# Reshaping a nanobody's interface with a PIN domain protein

The target was a PIN domain-containing protein from Cyanophyceae, possibly one domain of a larger chain. Its binding site spanned helices and loops, with a hydrophobic patch beside polar and charged residues.

Target sequence: MKGLDTNVIVRFLVRDDESQWQQADRYINQALENHQTCLINNIVLCEVAWVLRSRYKIKRDQLITILETLLNTNIFVFENSDDIAWAINQMKSGNADFSDYLIVRINQQAGCDETASFDVKLGQLSQVYRLGS

Starting nanobody, numbered sequentially rather than by an antibody scheme: EVQVVESGGGLVQPGGSLRLSCAASGFTDLEVFGRVAWYRQAPGNQHERVAIIGALGGPKYPDSVKGRFTISRDNAKNTGYLQMNSLKSEDTAVYYCAREWYTSDSDEKYAYWGQGTQVTVSS

Computed backbone of the complex, before any changes:
Amino acid sequence: MKGLDTNVIVRFLVRDDESQWQQADRYINQALENHQTCLINNIVLCEVAWVLRSRYKIKRDQLITILETLLNTNIFVFENSDDIAWAINQMKSGNADFSDYLIVRINQQAGCDETASFDVKLGQLSQVYRLGS
Amino acid sequence: EVQVVESGGGLVQPGGSLRLSCAASGFTDLEVFGRVAWYRQAPGNQHERVAIIGALGGPKYPDSVKGRFTISRDNAKNTGYLQMNSLKSEDTAVYYCAREWYTSDSDEKYAYWGQGTQVTVSS
């Protein structure tokens, strides 16, 4: 199993730099041909989502589709696919960021009664206690 | 098996519009992230790339079609599109869709190609 850093996944997805796209494709395809998987951990996935939105101006619907496609791609392995799927589904009905939903989910699965947050968008979840200002 | 199928070609008057579709199926894991490219070939000419778009966007066009052609894609449907406006007689060609990537076995770019769709702009 190989680990992938944020920059590798971003070049693989964006394909705007021909040389770096080629290098990312070759590395991931070599892993596939050797019957190996590639880990995208929670930190990397959150960074990828942020980079795509903030630097590449990817719209929310496109970001949801890309995250779902990654989740359903067999060579990619995640820390917990059910947590990722849950966070993506929340993005479809709410307005908070992917990483915010993933934080709430991870905290809940760890046994937290609630997640405290200042974020109005996140405060709509029953698992979240919104802090007032 | 991987299939790429173009549709939406036809006969149109100068100044008219057509929308081409490029449906793909049977992808392995990584081909779903492939770049969508549209090429055209008129009789006696070499292939000309008229649009490309990455999985996340970033469309690019040659000067010959810039401002008239728009490439897009719907990743959920594995389908690419080429909107062609203000068509001219010189746009008459067979239009091919390609899905492009690099493999571990080659320094060359690989593509799955469709069989093409004819676009005819009456002069």
């Amino acid at each position: 199993m190989k680990g992938l850093d944020t920059n590798v996944i971003v070049r693989f997805l964006v394909r705007d730099d021909e040389s770096q796209w080629q290098q990312a494709d070759r590395y991931i395809n070599q892993a596939l041909e050797n019957h190996q998987t590639c880990l995208i951990n929670n930190i990397v996935l959150c960074e990828v989502a942020w980079v795509l939105r903030s630097r590449y101006k990817i719209k929310r619907d496109q970001l949801i589709t890309i995250l779902e496609t990654l989740l359903n791609t067999n060579i990619f392995v995640f820390e917990n696919s059910d947590d990722i799927a849950w966070a993506i589904n929340q993005m479809k009905s709410g307005n908070a960021d992917f990483s915010d939903y993933l934080i709430v989910r991870i905290n809940q699965q760890a046994g937290c009664d609630e997640t405290a947050s200042f974020d109005v968008k996140l405060g709509q979840l029953s698992q979240v206690y919104r802090l007032g200002s | 098996e991987v299939q790429v199928v173009e549709s939406g070609g036809g006969l149109v008057q100068p100044g008219g519009s057509l929308r081409l579709s490029c449906a793909a199926s049977g992808f392995t894991d990584l081909e779903v992230f492939g770049r969508v490219a549209w090429y055209r070939q008129a009789p006696g000419n070499q292939h000309e790339r008229v649009a490309i778009i990455g999985a996340l966007g970033g469309p690019k066009y040659p000067d010959s079609v810039k401002g008239r052609f728009t490439i897009s894609r719907d990743n959920a449907k594995n389908t690419g599109y080429l909107q062609m406006n203000s068509l001219k007689s010189e746009d008459t060609a067979v239009y091919y869709c390609a899905r492009e990537w690099y493999t571990s076995d080659s320094d060359e770019k690989y593509a799955y190609w469709g069989q093409g769709t004819q676009v005819t702009v009456s002069s």

All structures and effects on binding described here were computed, not measured in a laboratory.

Initially, the binder's L30 and F33 in CDR1 and L56 in CDR2 covered the hydrophobic patch, which included target F12, L13, I66 and F76. CDR3 lay along the target's helical stretch from E18 to E33. Each swap was made on the best design so far, called the working design, and judged against it.

## 1. T103Q

The CDR3 swap T103Q was predicted to be neutral and was not kept. Threonine and glutamine both only grazed target R26, suggesting that this side chain had little to do at the interface.

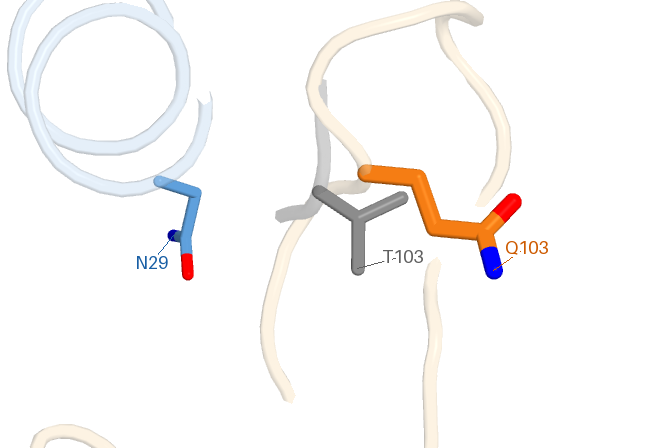
T103Q near target N29, with the old side chain in gray, the new one in orange and the target residue in blue. Here and below, any dashes link polar atoms that lie close in one sampled model; the text counts only contacts that most of the models share.

## 2. F33Y

With F33Y in CDR1, computed binding went down, so phenylalanine stayed. Its ring had nestled among target F12, L13, T69, L70, T73 and F76. An added hydroxyl may be costly in such nonpolar surroundings, but the variant could not be placed reliably enough to tell.

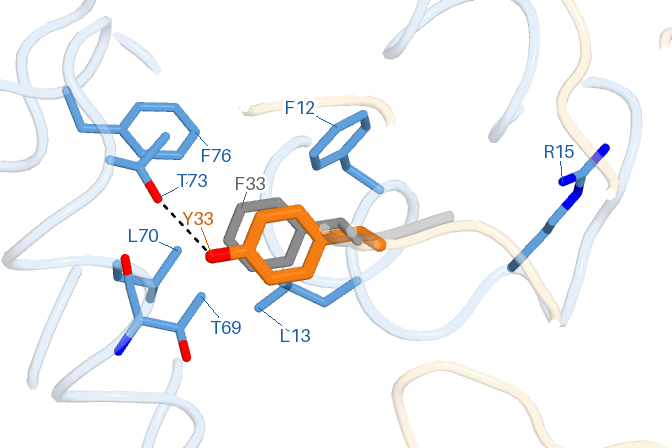
F33Y with target F12, L13, R15, T69, L70, T73 and F76.

## 3. D29F

D29F, also in CDR1, scored below the working design and was dropped. Aspartate had hydrogen-bonded to the backbone of target N74, which a phenylalanine side chain cannot do. That loss is a plausible cause, although the new binding geometry was uncertain.

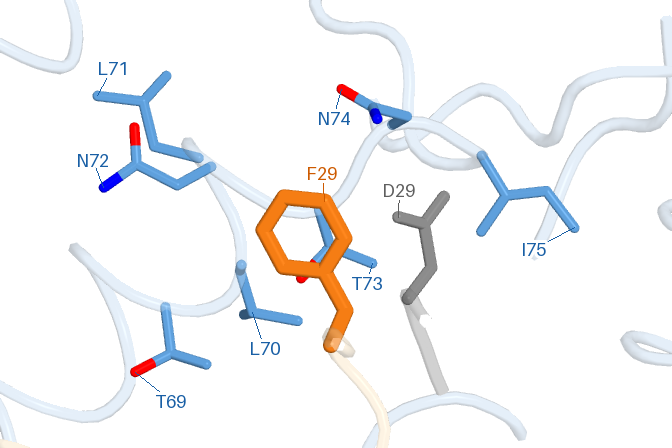
D29F laid onto the earlier design's pose, beside target residues T69 through I75.

## 4. A55Y and Y102M

Pairing A55Y in CDR2 with Y102M in CDR3 sent computed binding sharply up. Alanine had only brushed target L13 and I66, whereas the larger tyrosine rested against L13. At binder position 102, methionine kept contact with target W21 but gave up the other interactions, including a hydrogen bond to target E18.

Better hydrophobic fit may explain the gain, but this comparison could not apportion it. Both swaps entered the working design.

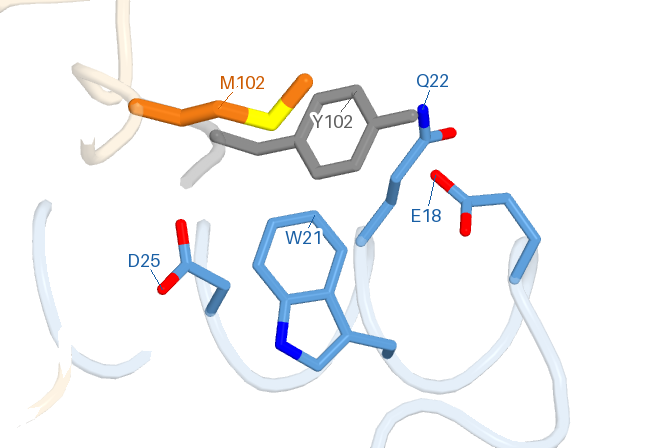
Y102M with target E18, W21, Q22 and D25.

## 5. R35S

R35S in CDR1 was predicted to be beneficial and was carried forward. The binder's arginine had pressed against target R15, putting two positive charges together, while serine offered R15 a hydrogen bond. A small, uncharged side chain probably suited this spot better. Binder I52 also gained contact with that target arginine, although framework R49 now brought another positive charge near it.

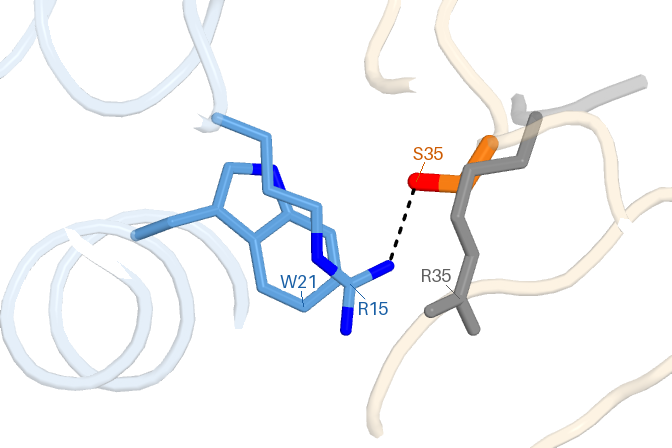
R35S with target R15 and W21.

## 6. E31R and K109P

The design combining E31R in CDR1 and K109P in CDR3 scored above the working design and replaced it. Glutamate had lacked a stable partner, whereas arginine reached target N29 with a hydrogen bond. Neither lysine nor proline held a lasting contact in this comparison, but the backbones of binder T103 and S106 gained hydrogen bonds to target R26. The arginine's reach, a loop stiffened by proline, or both could have helped.

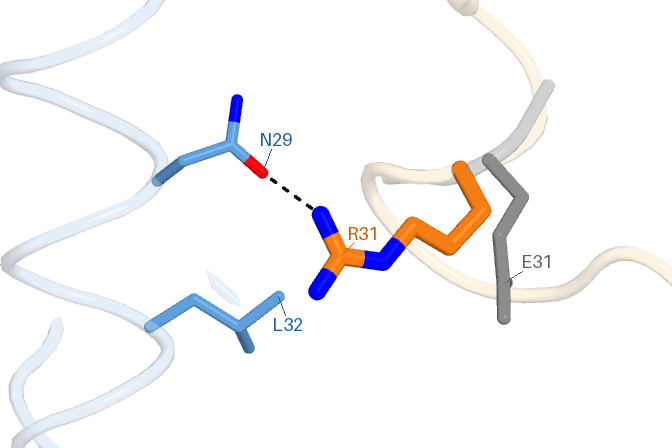
E31R with target N29 and L32.

## 7. V32R

Computed binding held about level with V32R in CDR1, and valine was retained. Where valine had skimmed target T69 and T73, arginine hydrogen-bonded to target T73 and the backbone of N72. Other contacts came and went. New hydrogen bonds need not bring a net gain, since polar groups must give up bonds with water to make them.

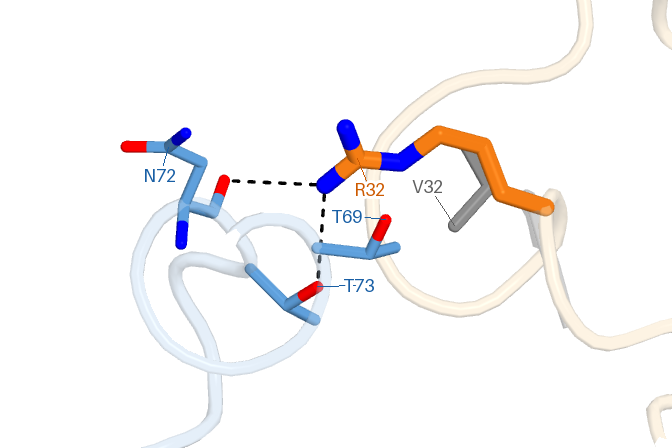
V32R with target T69, N72 and T73.

## 8. S35E

S35E in CDR1 was predicted to be strongly deleterious, so serine stayed. Glutamate replaced serine's hydrogen bond to target R15 with a salt bridge and also touched target W21, while binder D29 lost a hydrogen bond to the backbone of target I75. These contacts do not readily explain so large a drop. Perhaps the position was too confined for a longer, charged side chain of either sign.

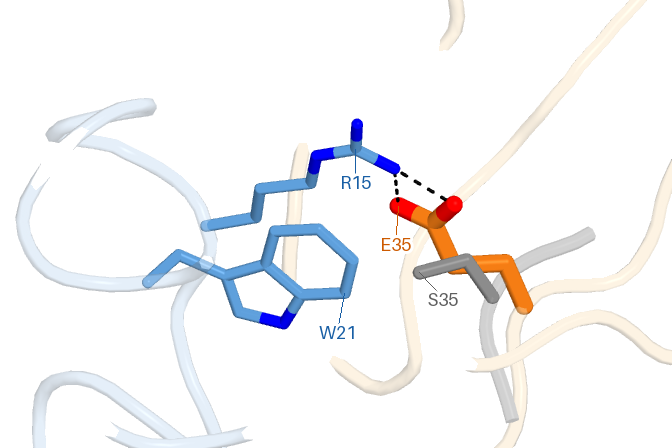
S35E with target R15 and W21.

## 9. L56V

Computed binding went up with L56V in CDR2, which joined the working design. Valine preserved leucine's backbone hydrogen bond with target L13 and its packing against target L13, V14, L52 and I66, and added I58. Next door, binder Y55 gained hydrogen bonds to target T69 and the L13 backbone, while binder E100 formed a salt bridge with target R15. The shorter, branched side chain may have let the loop settle more snugly.

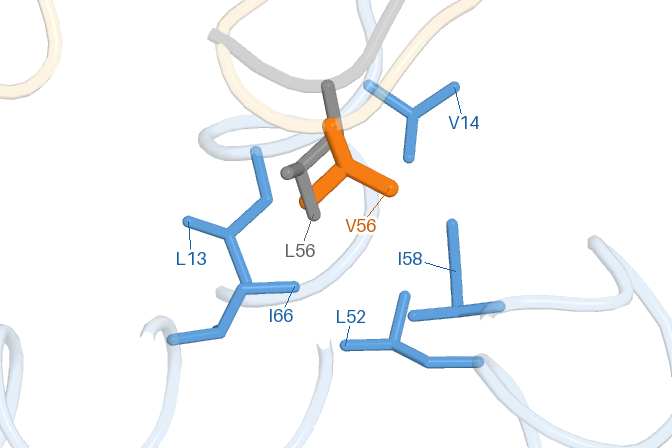
L56V with target L13, V14, L52, I58 and I66.

## 10. D29A and F33V

Together, the CDR1 swaps D29A and F33V scored far below the working design and were discarded. Alanine touched target T73 but lost aspartate's hydrogen bond to target N74. Valine reached only target F12 within the broad patch that phenylalanine had covered. Both losses could have mattered, and their effects could not be separated.

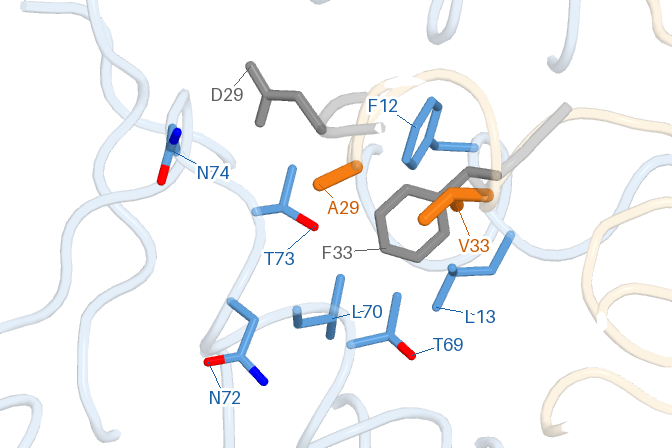
F33V and D29A with target F12, L13, T69, L70, N72, T73 and N74.

## 11. R31S

R31S in CDR1 brought computed binding down, leaving arginine in place. Serine found no consistent partner, and the hydrogen bond to target N29 disappeared. Neighboring contacts shifted too, with binder D29 leaving target N74. This suggested that arginine's reach helped to position the loop.

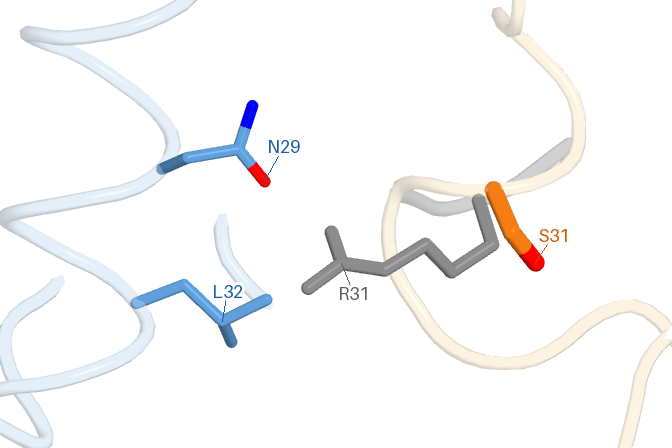
R31S with target N29 and L32.

## 12. M102Y

Restoring the original CDR3 tyrosine through M102Y was predicted to be deleterious, so methionine remained. Tyrosine kept the backbone hydrogen bonds and added a hydrogen bond to target Q22, but no longer packed against target D25. Binder E100 lost its salt bridge with target R15, and binder P109 lost a contact it had by then acquired with target W21. Flexible methionine probably fitted this helical surface with less disturbance to its neighbors.

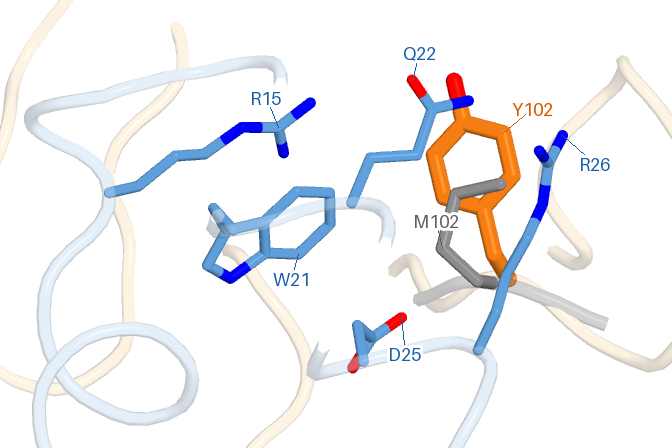
M102Y with target R15, W21, Q22, D25 and R26.

## 13. G58K and M102L

With G58K in CDR2 and M102L in CDR3, computed binding went down steeply, and neither was kept. Glycine had lightly touched target V14, R15 and D16, whereas lysine made no stable contact. Leucine reproduced methionine's contacts, although packing was lost between binder V56 and target L52, and between binder P109 and target W21. These modest changes left the size of the drop unexplained, and either swap could have been responsible.

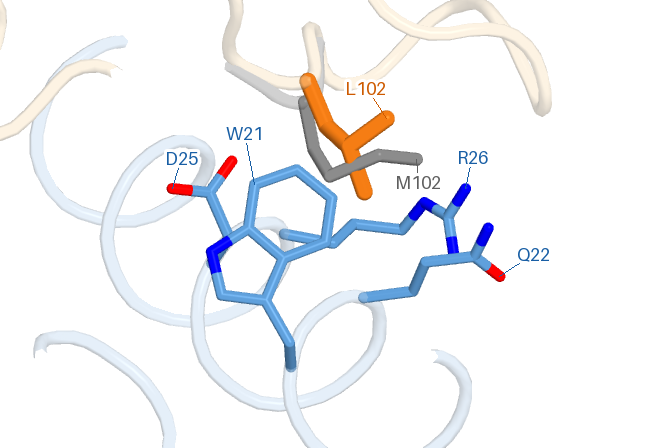
M102L with target W21, Q22, D25 and R26.

## 14. E100D and S104N

The CDR3 pair E100D and S104N scored far below the working design and was set aside. Aspartate, one carbon shorter than glutamate, made no salt bridge with target R15. Asparagine lost serine's packing against target Q30 and hydrogen bonds to target E33, merely brushing Q22 instead. Both swaps were chemically mild, yet each may have removed an anchor for the loop.

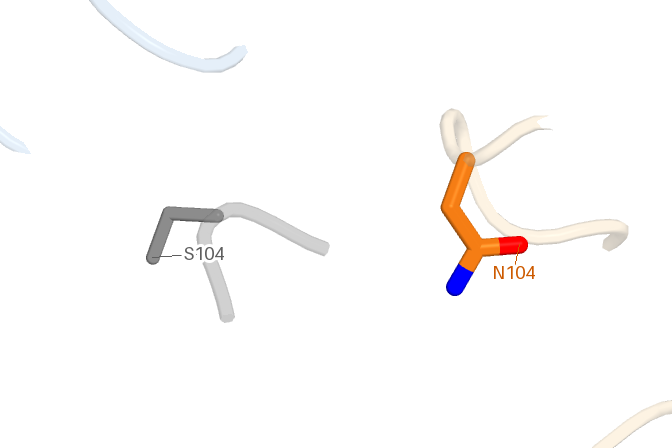
S104N with the old binder laid onto the new pose and no target residue close enough to be drawn.

## 15. D29E

D29E in CDR1 was predicted to be neutral, and aspartate stayed. Glutamate maintained the packing and the hydrogen bond to the backbone of target N74, adding another bond to its side chain. The position apparently accepted either length of acidic side chain.

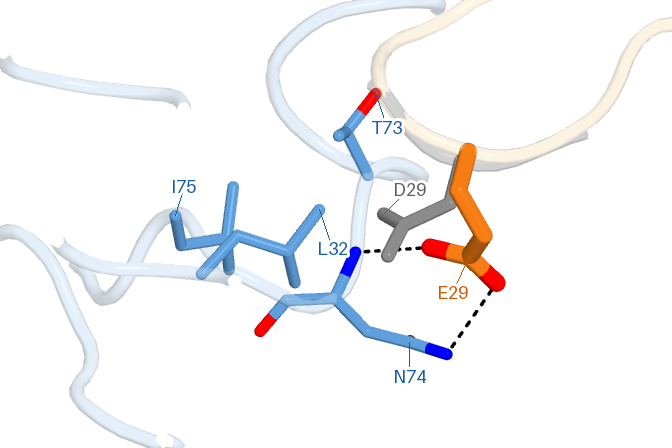
D29E with target L32, T73, N74 and I75.

## 16. G58V and D107E

G58V in CDR2 plus D107E in CDR3 left computed binding essentially unchanged, and neither was adopted. Valine lost glycine's faint contacts, while glutamate, like aspartate, only skirted target Q22 and R26. Binder V56 lost packing against target V14 and L52 without an evident net cost. Both swapped side chains seemed peripheral.

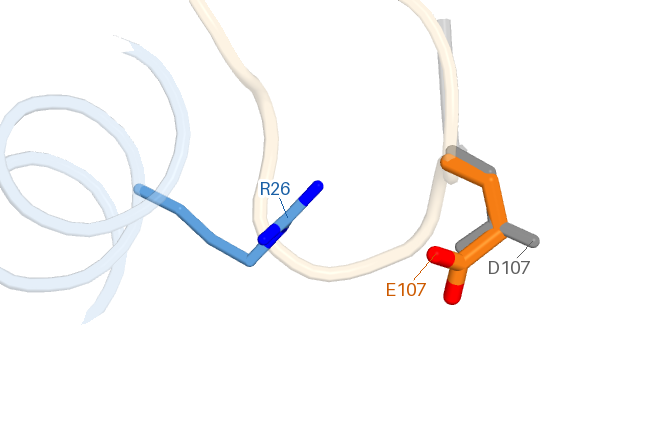
D107E with target R26.

## The final design and what the target wants

Design 9 was the best overall, with predicted binding far above that of the starting nanobody. It carried E31R, R35S, A55Y, L56V, Y102M and K109P, and its interface was modelled with confidence.

Final sequence: EVQVVESGGGLVQPGGSLRLSCAASGFTDLRVFGSVAWYRQAPGNQHERVAIIGYVGGPKYPDSVKGRFTISRDNAKNTGYLQMNSLKSEDTAVYYCAREWMTSDSDEPYAYWGQGTQVTVSS

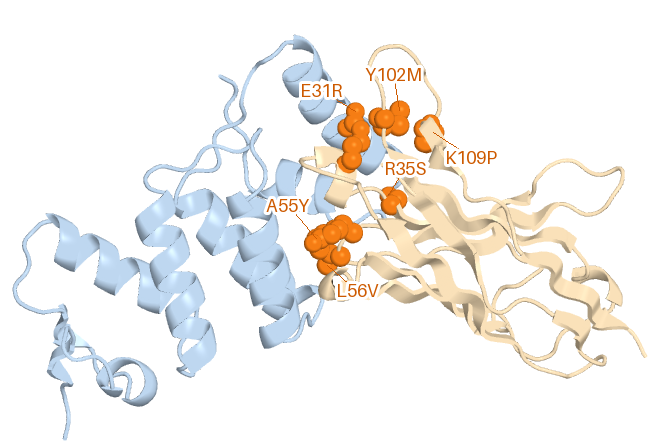
The final complex, with the target in pale blue, the binder in pale orange and side chains that differ from the start as orange spheres.

On the target's hydrophobic patch, the predictions favored phenylalanine at binder position 33 and compact valine at 56, accompanied by binder L30 and Y55. Around target R15, they favored small, neutral serine at binder position 35. Binder E100 supplied a salt bridge there, though it was never changed alone.

Along the target's helical stretch, the preferred binder residues were methionine at 102 and a long hydrogen-bond donor, arginine, at 31, with binder S104 bonding to target E33. Either aspartate or glutamate at binder position 29 suited target N74.

The predictions argued against tyrosine at binder positions 33 and 102, long charged side chains at 35, phenylalanine at 29 and serine at 31. They also strongly disfavored the pairs D29A with F33V, G58K with M102L, and E100D with S104N. Overall, side-chain fit appeared to matter more to computed binding than simply adding a hydrogen bond or an opposite charge.